# Nanobody replacements at a Streptomyces PknH-like domain

A protein face that mixes hydrophobic and polar side chains poses a double problem: a binder must cover the greasy patches while supplying partners for any polar groups it takes out of water. The target here, a PknH-like extracellular domain-containing protein from Streptomyces, presented such a face across its strands, loops and helices. All structures and outcomes below were predicted by computation, and none came from an experiment.

Target sequence: MRWRPISDPVTQPLDQDFGLNECVSVPGALVWQQQGFISARQTPAVQDTLSFPDEASARAAYRGVVDAMKGCAVKSRALQKQYGLLQDAEVRRTADISDTANGSAWMRSWNGVQGFSAPGDQTNHVYAVRHGRVLALLHFDEWAAKAAPSYDLRGDAAVLRTLGAQLAG

Starting nanobody (VHH): QVQLVESGGGLVQPGRSLRLSCAASGYSVSSAYMAWYRQAPGKQRELVASILRNGSTYYADSVKGRFTISRDNGKNTVYLQMNSLKPEDTAVYYCNVPNTPYWGQGTQVTVSS

A model of the two together, with the target as the first chain:
Amino acid sequence: MRWRPISDPVTQPLDQDFGLNECVSVPGALVWQQQGFISARQTPAVQDTLSFPDEASARAAYRGVVDAMKGCAVKSRALQKQYGLLQDAEVRRTADISDTANGSAWMRSWNGVQGFSAPGDQTNHVYAVRHGRVLALLHFDEWAAKAAPSYDLRGDAAVLRTLGAQLAG
Amino acid sequence: QVQLVESGGGLVQPGRSLRLSCAASGYSVSSAYMAWYRQAPGKQRELVASILRNGSTYYADSVKGRFTISRDNGKNTVYLQMNSLKPEDTAVYYCNVPNTPYWGQGTQVTVSS
Repeated sequence: MRWRPISDPVTQPLDQDFGLNECVSVPGALVWQQQGFISARQTPAVQDTLSFPDEASARAAYRGVVDAMKGCAVKSRALQKQYGLLQDAEVRRTADISDTANGSAWMRSWNGVQGFSAPGDQTNHVYAVRHGRVLALLHFDEWAAKAAPSYDLRGDAAVLRTLGAQLAG
Repeated sequence: QVQLVESGGGLVQPGRSLRLSCAASGYSVSSAYMAWYRQAPGKQRELVASILRNGSTYYADSVKGRFTISRDNGKNTVYLQMNSLKPEDTAVYYCNVPNTPYWGQGTQVTVSS
């Protein structure tokens, strides 16, 4: 993955739940850091890093993310139905690690924009990695292009390990 | 229930300005990650601008220096100020909550003599 930063990391206190997406809300973080990135294919990515009071809180938050993602395809399809869209949302867990860091990766997919469908896949990629009292969430959207290869999911475990190494210091 | 509604599009001459609004309900734009995309006929959807939760902004090269994304927390609204418009900016513009399926219905911008 060839991402470069487009901003410095910015850290601030967090006194409310952190909303990752329509499926996942993360309670209990005290500090939030965010950094933006851009790929060689001009796709933006964002890393949100959440710090918790202790390791137990971070572990519970990580489990909460994994559990919420299990129901995410159903919830996303319900939203598509509510808006009159094709109900084609899917979620696939693409990797996990469970050594000294916990990590999971997902790919979500659907076709079109709200209010109409268009040809070509849209995918959404989510990585969650916990180390100690810290949970990192990296996420980005991708669109299929006729002249460009699809995003290679085989690298997802390596992304998790890279994030885990970054958190370990 | 999250709803995003774009407005402010229209037909304008090259060199003029427009301001697009994305009014949100059921979702707080305060400290939100929000984006504007556009799609011209026969082309793929492309990112135009985004504003991170921390207020940092990103712009596509084709609009940098001409477009500005901002938010007004009191009105729960995200804006796209589009200056020095060109025919190449002609497209439907959508606001979106990145990482989610939440999109607006789109607003048409047409830049023509």

Residues were numbered sequentially along each chain, without an antibody numbering scheme. Every replacement was made in the binder, on the running best.

In the starting model, CDR2 lay against target Ile6, Val10, Trp32, Gln34 and Ile38. CDR1 Tyr33 met target Val46, while CDR3 Asn99 hydrogen-bonded to target Leu20, Arg108, Asn124, His139 and Asp141. Framework Tyr37 and Trp103 flanked target Trp143.

## Round 1

Ser56→Thr + Thr100→Val + Tyr102→Thr was predicted to be strongly deleterious. In CDR3, Val100 gave up threonine's contact with target Asn21, and Thr102 no longer reached target Glu22. CDR2 Thr56 sat closer against target Ser7, which apparently could not compensate. The starting design remained the running best.

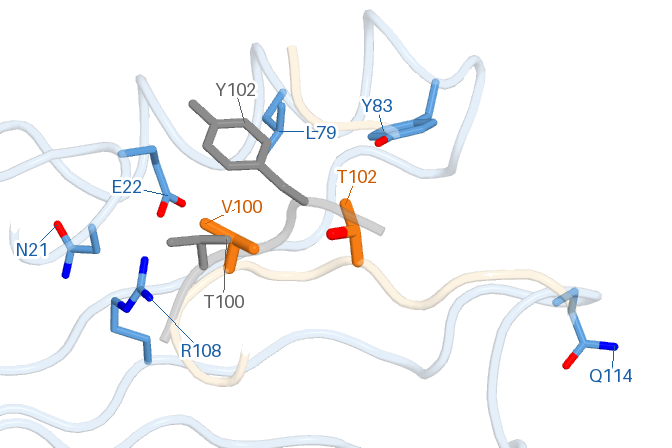
Thr100→Val and Tyr102→Thr near target Asn21 and Glu22, with old side chains gray, new ones orange and target residues blue. In every panel, a dashed line is a polar contact in that particular model; the text goes by what most predictions agree on, which may be fewer bonds.

## Round 2

With Tyr58→Ile + Asn96→Leu + Pro101→Leu, the modelled interface improved. CDR3 Pro101 had touched target Glu22 and Trp110; leucine kept Trp110 and reached the helical Ser76, Leu79 and Gln80, plausibly burying more nonpolar surface. CDR2 Ile58 added target Pro44 to its contacts, while CDR3 Leu96 only grazed target Asp141. All three were carried forward.

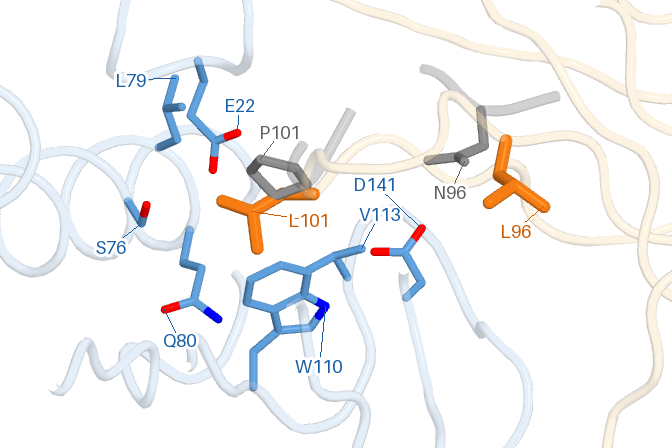
Pro101→Leu and Asn96→Leu with target Leu79, Trp110 and Asp141.

## Round 3

Tyr33→Phe + Tyr59→Arg + Asn99→Arg was heavily disfavored by the calculation, which could not place the binder reliably. Asn99 had hydrogen-bonded to target Arg108, Asn124 and Asp141. A long cation might fit poorly in that polar cluster, although the accompanying replacements could also have been responsible.

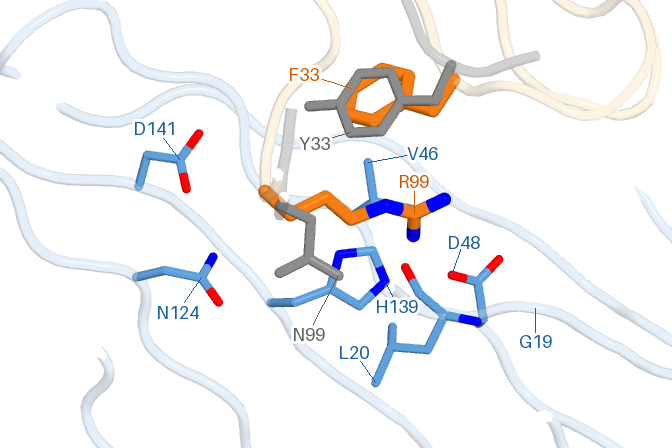
Asn99→Arg and Tyr33→Phe with target Val46, Asn124, His139 and Asp141.

## Round 4

Predicted affinity was lower after the reversion Ile58→Tyr. Tyrosine still covered target Ile6 and Ile38 but lost Pro44, and hydrogen bonds from binder Arg45 and Asp61 disappeared. This isolated replacement suggested that isoleucine had contributed to the round 2 gain, and Ile58 stayed.

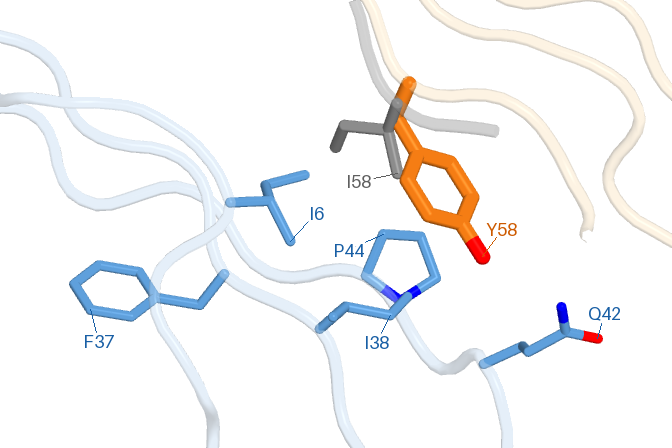
Ile58→Tyr beside target Ile6, Ile38 and Pro44.

## Round 5

The modelled interface deteriorated sharply with Tyr33→Arg + Arg53→Tyr + Asn54→Arg, and no dependable binding geometry emerged. CDR2 Arg53 had formed a salt bridge with target Asp48, while Tyr33 and Asn54 had touched target Val46 and Val10. Putting charges beside those valines may have been costly.

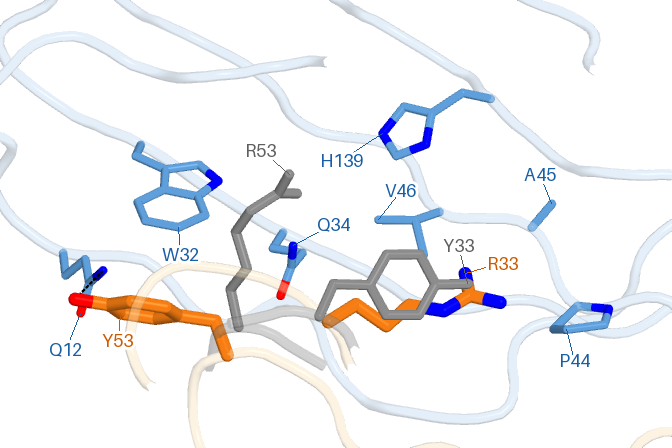
Arg53→Tyr and Tyr33→Arg with target Trp32, Gln34 and Val46.

## Round 6

For Ser50→Asn + Tyr59→Asn + Leu101→Val, predicted affinity was much lower. The shorter valine touched target Glu22 and Trp110, as proline had, and lost the helical Ser76, Leu79 and Gln80. The two CDR2 positions had made only marginal contact, so lost reach at 101 was a plausible, unisolated cause.

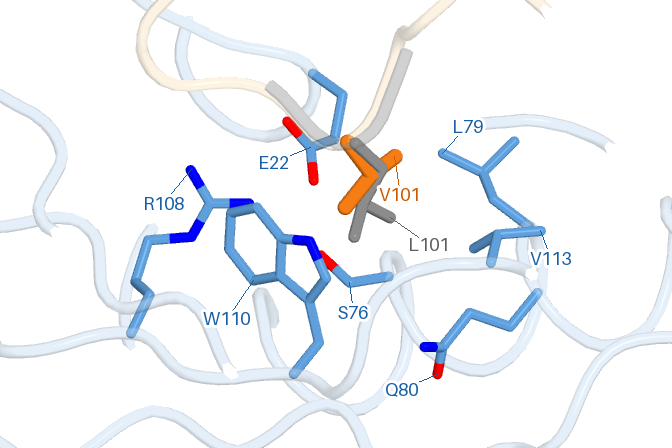
Leu101→Val among target Glu22, Ser76, Leu79 and Trp110.

## Round 7

The calculation strongly disfavored Tyr33→Met + Leu96→Phe + Tyr102→Arg. Binder Tyr33 had rested against target Val46 and His139, and Tyr102 against target Tyr83. Both rings were removed as bulk was added near target Asp141, but the resulting complex was too uncertain to assign blame.

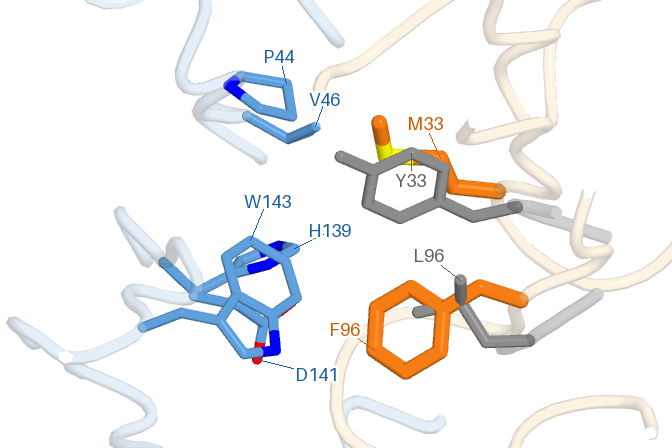
Tyr33→Met and Leu96→Phe with target Val46, His139 and Asp141.

## Round 8

Arg53→Ala + Asn54→His + Ile58→Tyr was predicted to be beneficial, and became the running best. Alanine surrendered arginine's salt bridge to target Asp48 but kept the Trp32 contact and the backbone hydrogen bond to Gln34. His54 lay against target Val10. Tyr58 now hydrogen-bonded to target Gln42, a bond absent in round 4, and binder Leu101 and Tyr102 regained contact with target Glu22. A smaller residue at 53 may have let the binder settle differently, though no replacement could be credited alone.

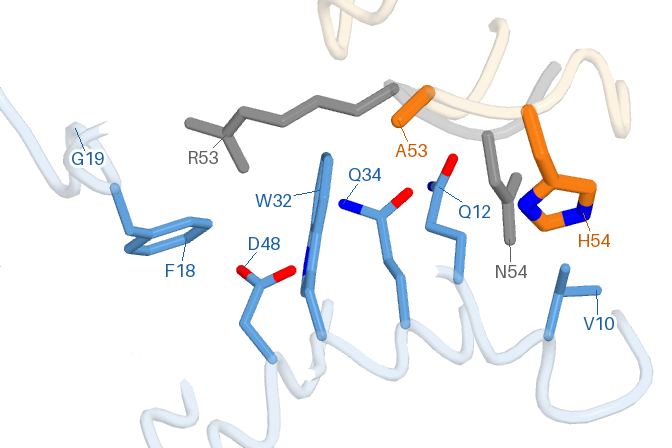
Arg53→Ala and Asn54→His with target Val10, Trp32, Gln34 and Asp48.

## Round 9

Ala53→Met + Ser56→Thr + Leu101→Phe lowered predicted affinity markedly. Methionine spread onto target Val10 through Gln12, and Phe101 reached target Gln80 but lost the backbone hydrogen bond to Glu22. Thr56, like serine, scarcely met target Ser7. The added contacts did not explain so large a decline.

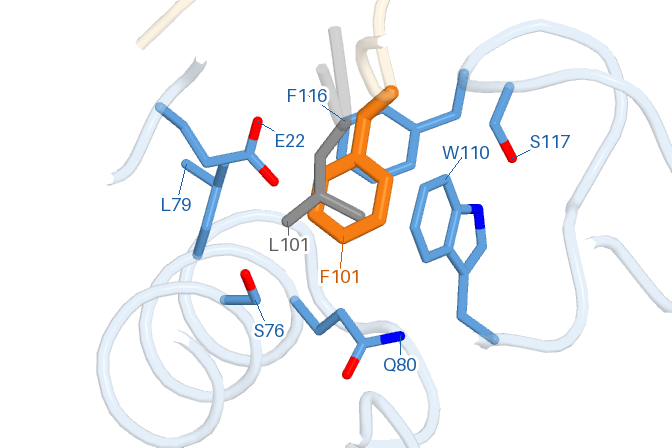
Leu101→Phe near target Glu22, Ser76, Gln80 and Trp110.

## Round 10

Leu52→Phe + Ser56→Val + Leu101→Phe was predicted to be neutral, leaving the running best in place. CDR2 Phe52 extended from target Gln34 to Ile6, Gly36 and Val46, while Val56 stayed peripheral. This time Phe101 kept the Glu22 hydrogen bond and met target Leu79 and Tyr83. Phenylalanine there thus seemed tolerable in some surroundings.

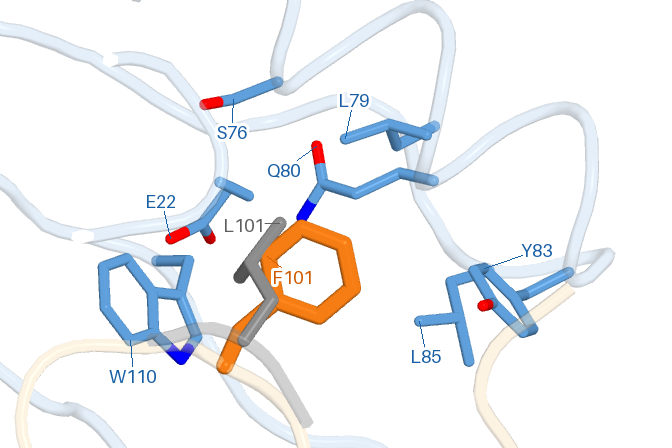
Leu101→Phe with target Glu22, Leu79, Tyr83 and Trp110.

## Round 11

Tyr33→Ile left predicted affinity essentially unchanged and was not kept. Isoleucine preserved the contact with target Val46 and picked up Gln34, which binder Leu52 lost. Neither the ring nor the hydroxyl appeared essential at this CDR1 position.

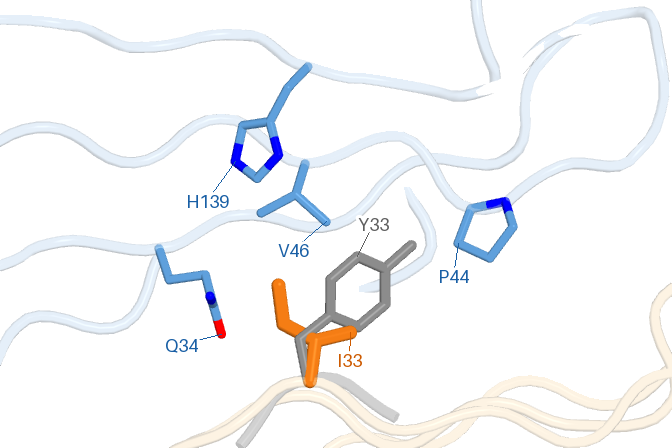
Tyr33→Ile beside target Gln34 and Val46.

## Round 12

Under Ser31→Tyr + His54→Val + Leu101→Tyr, the modelled interface deteriorated greatly. Tyr31 reached target Gln16 and Trp32, and Val54 added target Gln12 and Gln34. Tyr101 hydrogen-bonded to target Gln80 and Ser117, but its backbone bond to Glu22 vanished, as did binder Tyr102's contact there. CDR3 may have shifted to accommodate the ring.

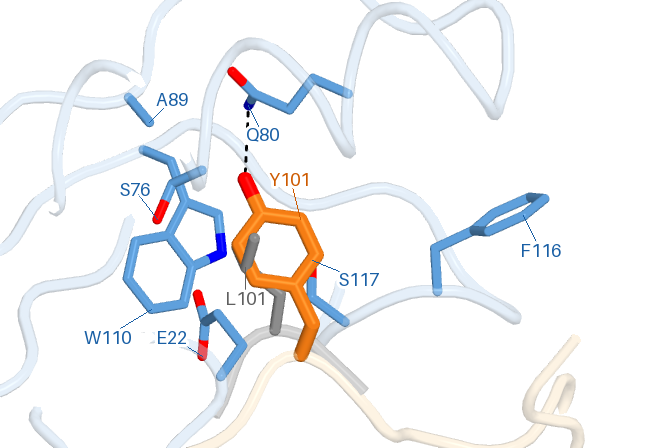
Leu101→Tyr with target Glu22, Gln80, Trp110 and Ser117.

## Round 13

Tyr33→Met + Leu52→Arg + Ala53→Thr was predicted to be severely deleterious, with no credible docked arrangement. The original residues had touched target Val46, Gln34 and Trp32, respectively. Burying arginine on that uncharged strand surface could have been expensive, but the three effects were inseparable.

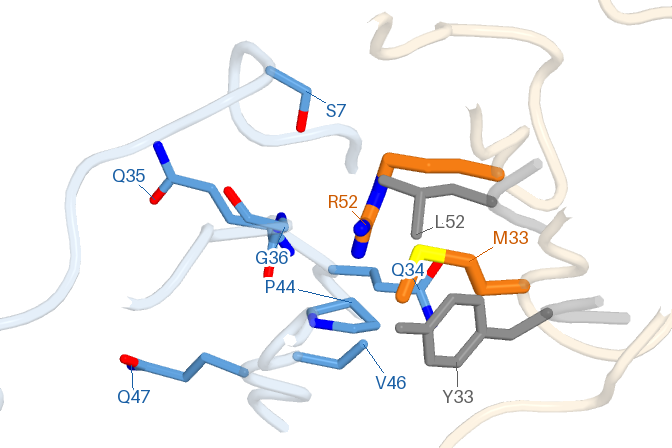
Leu52→Arg and Tyr33→Met near target Gln34, Gly36 and Val46.

## Round 14

The calculation was indifferent to Tyr58→Met. Methionine kept target Ile6 and traded the Ile38 contact and Gln42 hydrogen bond for Pro44, while binder Arg45 gained a bond to the target Ala118 backbone. The exchange apparently balanced, and Tyr58 was retained.

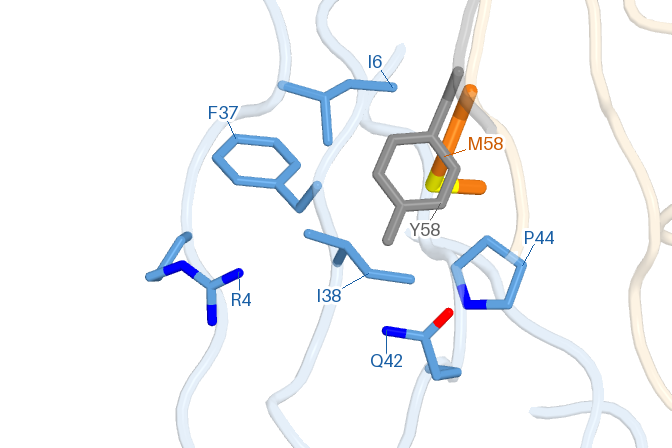
Tyr58→Met with target Ile6, Ile38, Gln42 and Pro44.

## Round 15

Predicted affinity fell steeply with Tyr33→Thr + Ala53→Trp + His54→Val. Threonine lost target Val46, which isoleucine had held. Trp53 still touched target Trp32 but forfeited the backbone hydrogen bond to Gln34, while Val54 kept target Val10. Either loss could have mattered.

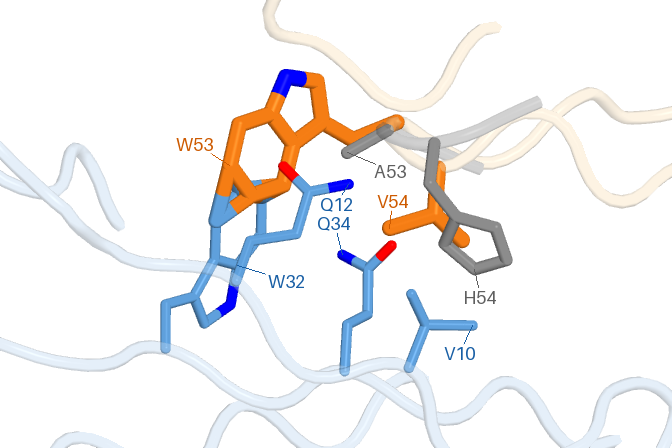
Ala53→Trp and His54→Val with target Val10, Trp32 and Gln34.

## Round 16

Tyr33→Phe + Ser56→Thr + Leu101→Tyr was strongly disfavored in the model. Phe33 kept target Val46, and Thr56 leaned on target Ser7. Tyr101 again exchanged its backbone bond to target Glu22 for one to Ser117, echoing round 12. Binder Thr100 also lost target Asn21, and Tyr58 its bond to target Gln42, suggesting a wider shift.

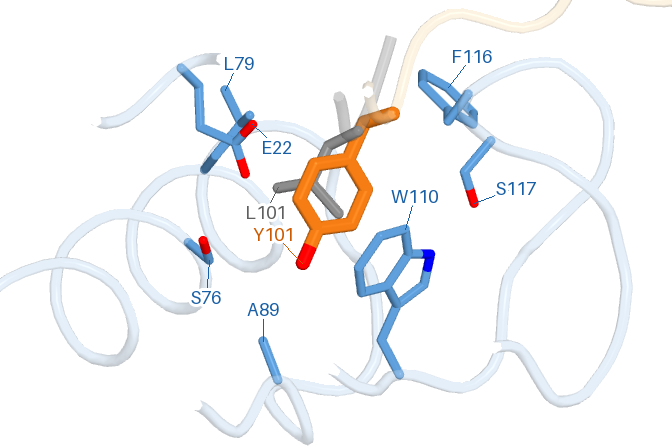
Leu101→Tyr among target Glu22, Leu79, Trp110 and Ser117.

## Round 17

Ser31→Arg raised predicted affinity and was kept. CDR1 serine had only brushed target Trp32. Arginine lay against that ring and hydrogen-bonded to target Gln12 and the Pro13 backbone. Its long chain and terminal hydrogen-bond donors probably suited an aromatic surface bordered by acceptors.

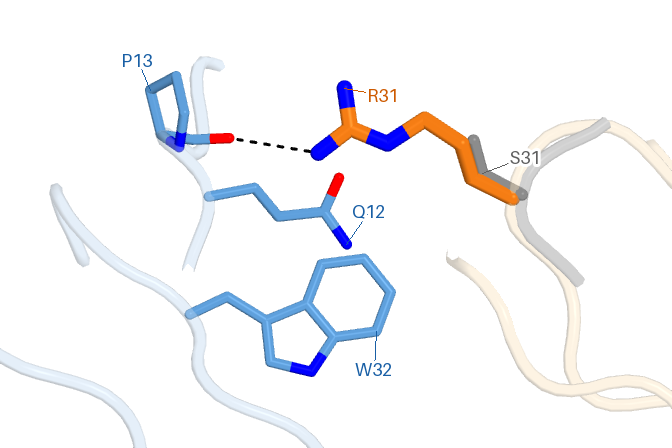
Ser31→Arg with target Gln12, Pro13 and Trp32.

## The resulting design

The round 17 design was the best overall, with a confidently modelled interface and much higher predicted affinity than the start. It carried Ser31→Arg + Arg53→Ala + Asn54→His + Asn96→Leu + Pro101→Leu.

Final sequence: QVQLVESGGGLVQPGRSLRLSCAASGYSVSRAYMAWYRQAPGKQRELVASILAHGSTYYADSVKGRFTISRDNGKNTVYLQMNSLKPEDTAVYYCLVPNTLYWGQGTQVTVSS

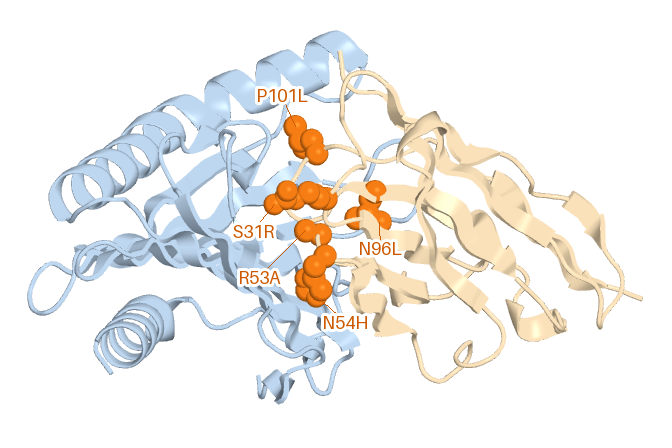
The whole final complex, with the target pale blue, the binder pale orange and side chains that differ from the start as orange spheres.

## What this target wants from a binder

The predictions favored arginine at binder position 31, covering target Trp32 while bonding to Gln12 and Pro13. In CDR2, they favored Ala53 paired with His54, preserving the backbone bond to target Gln34 and contact with Val10. Position 58 accepted a sizeable hydrophobic residue against target Ile6, with the preference depending on its surroundings. Position 33 accepted tyrosine or isoleucine against target Val46.

In CDR3, the favored designs kept the small polar Asn99 among target Arg108, Asn124 and Asp141, and Leu101 between target Trp110 and the helix. Thr100 and Tyr102 met target Asn21 and Glu22. Framework Tyr37, Arg45 and Trp103, never varied, surrounded target Trp143.

The calculation disfavored designs carrying arginine at 33, 52, 54, 99 or 102, valine or tyrosine at 101, threonine at 56, or a larger residue in place of Ala53. All were tried only in combinations, so these cautions remained provisional. Extra contacts often failed to raise predicted affinity, particularly when an existing backbone hydrogen bond was lost.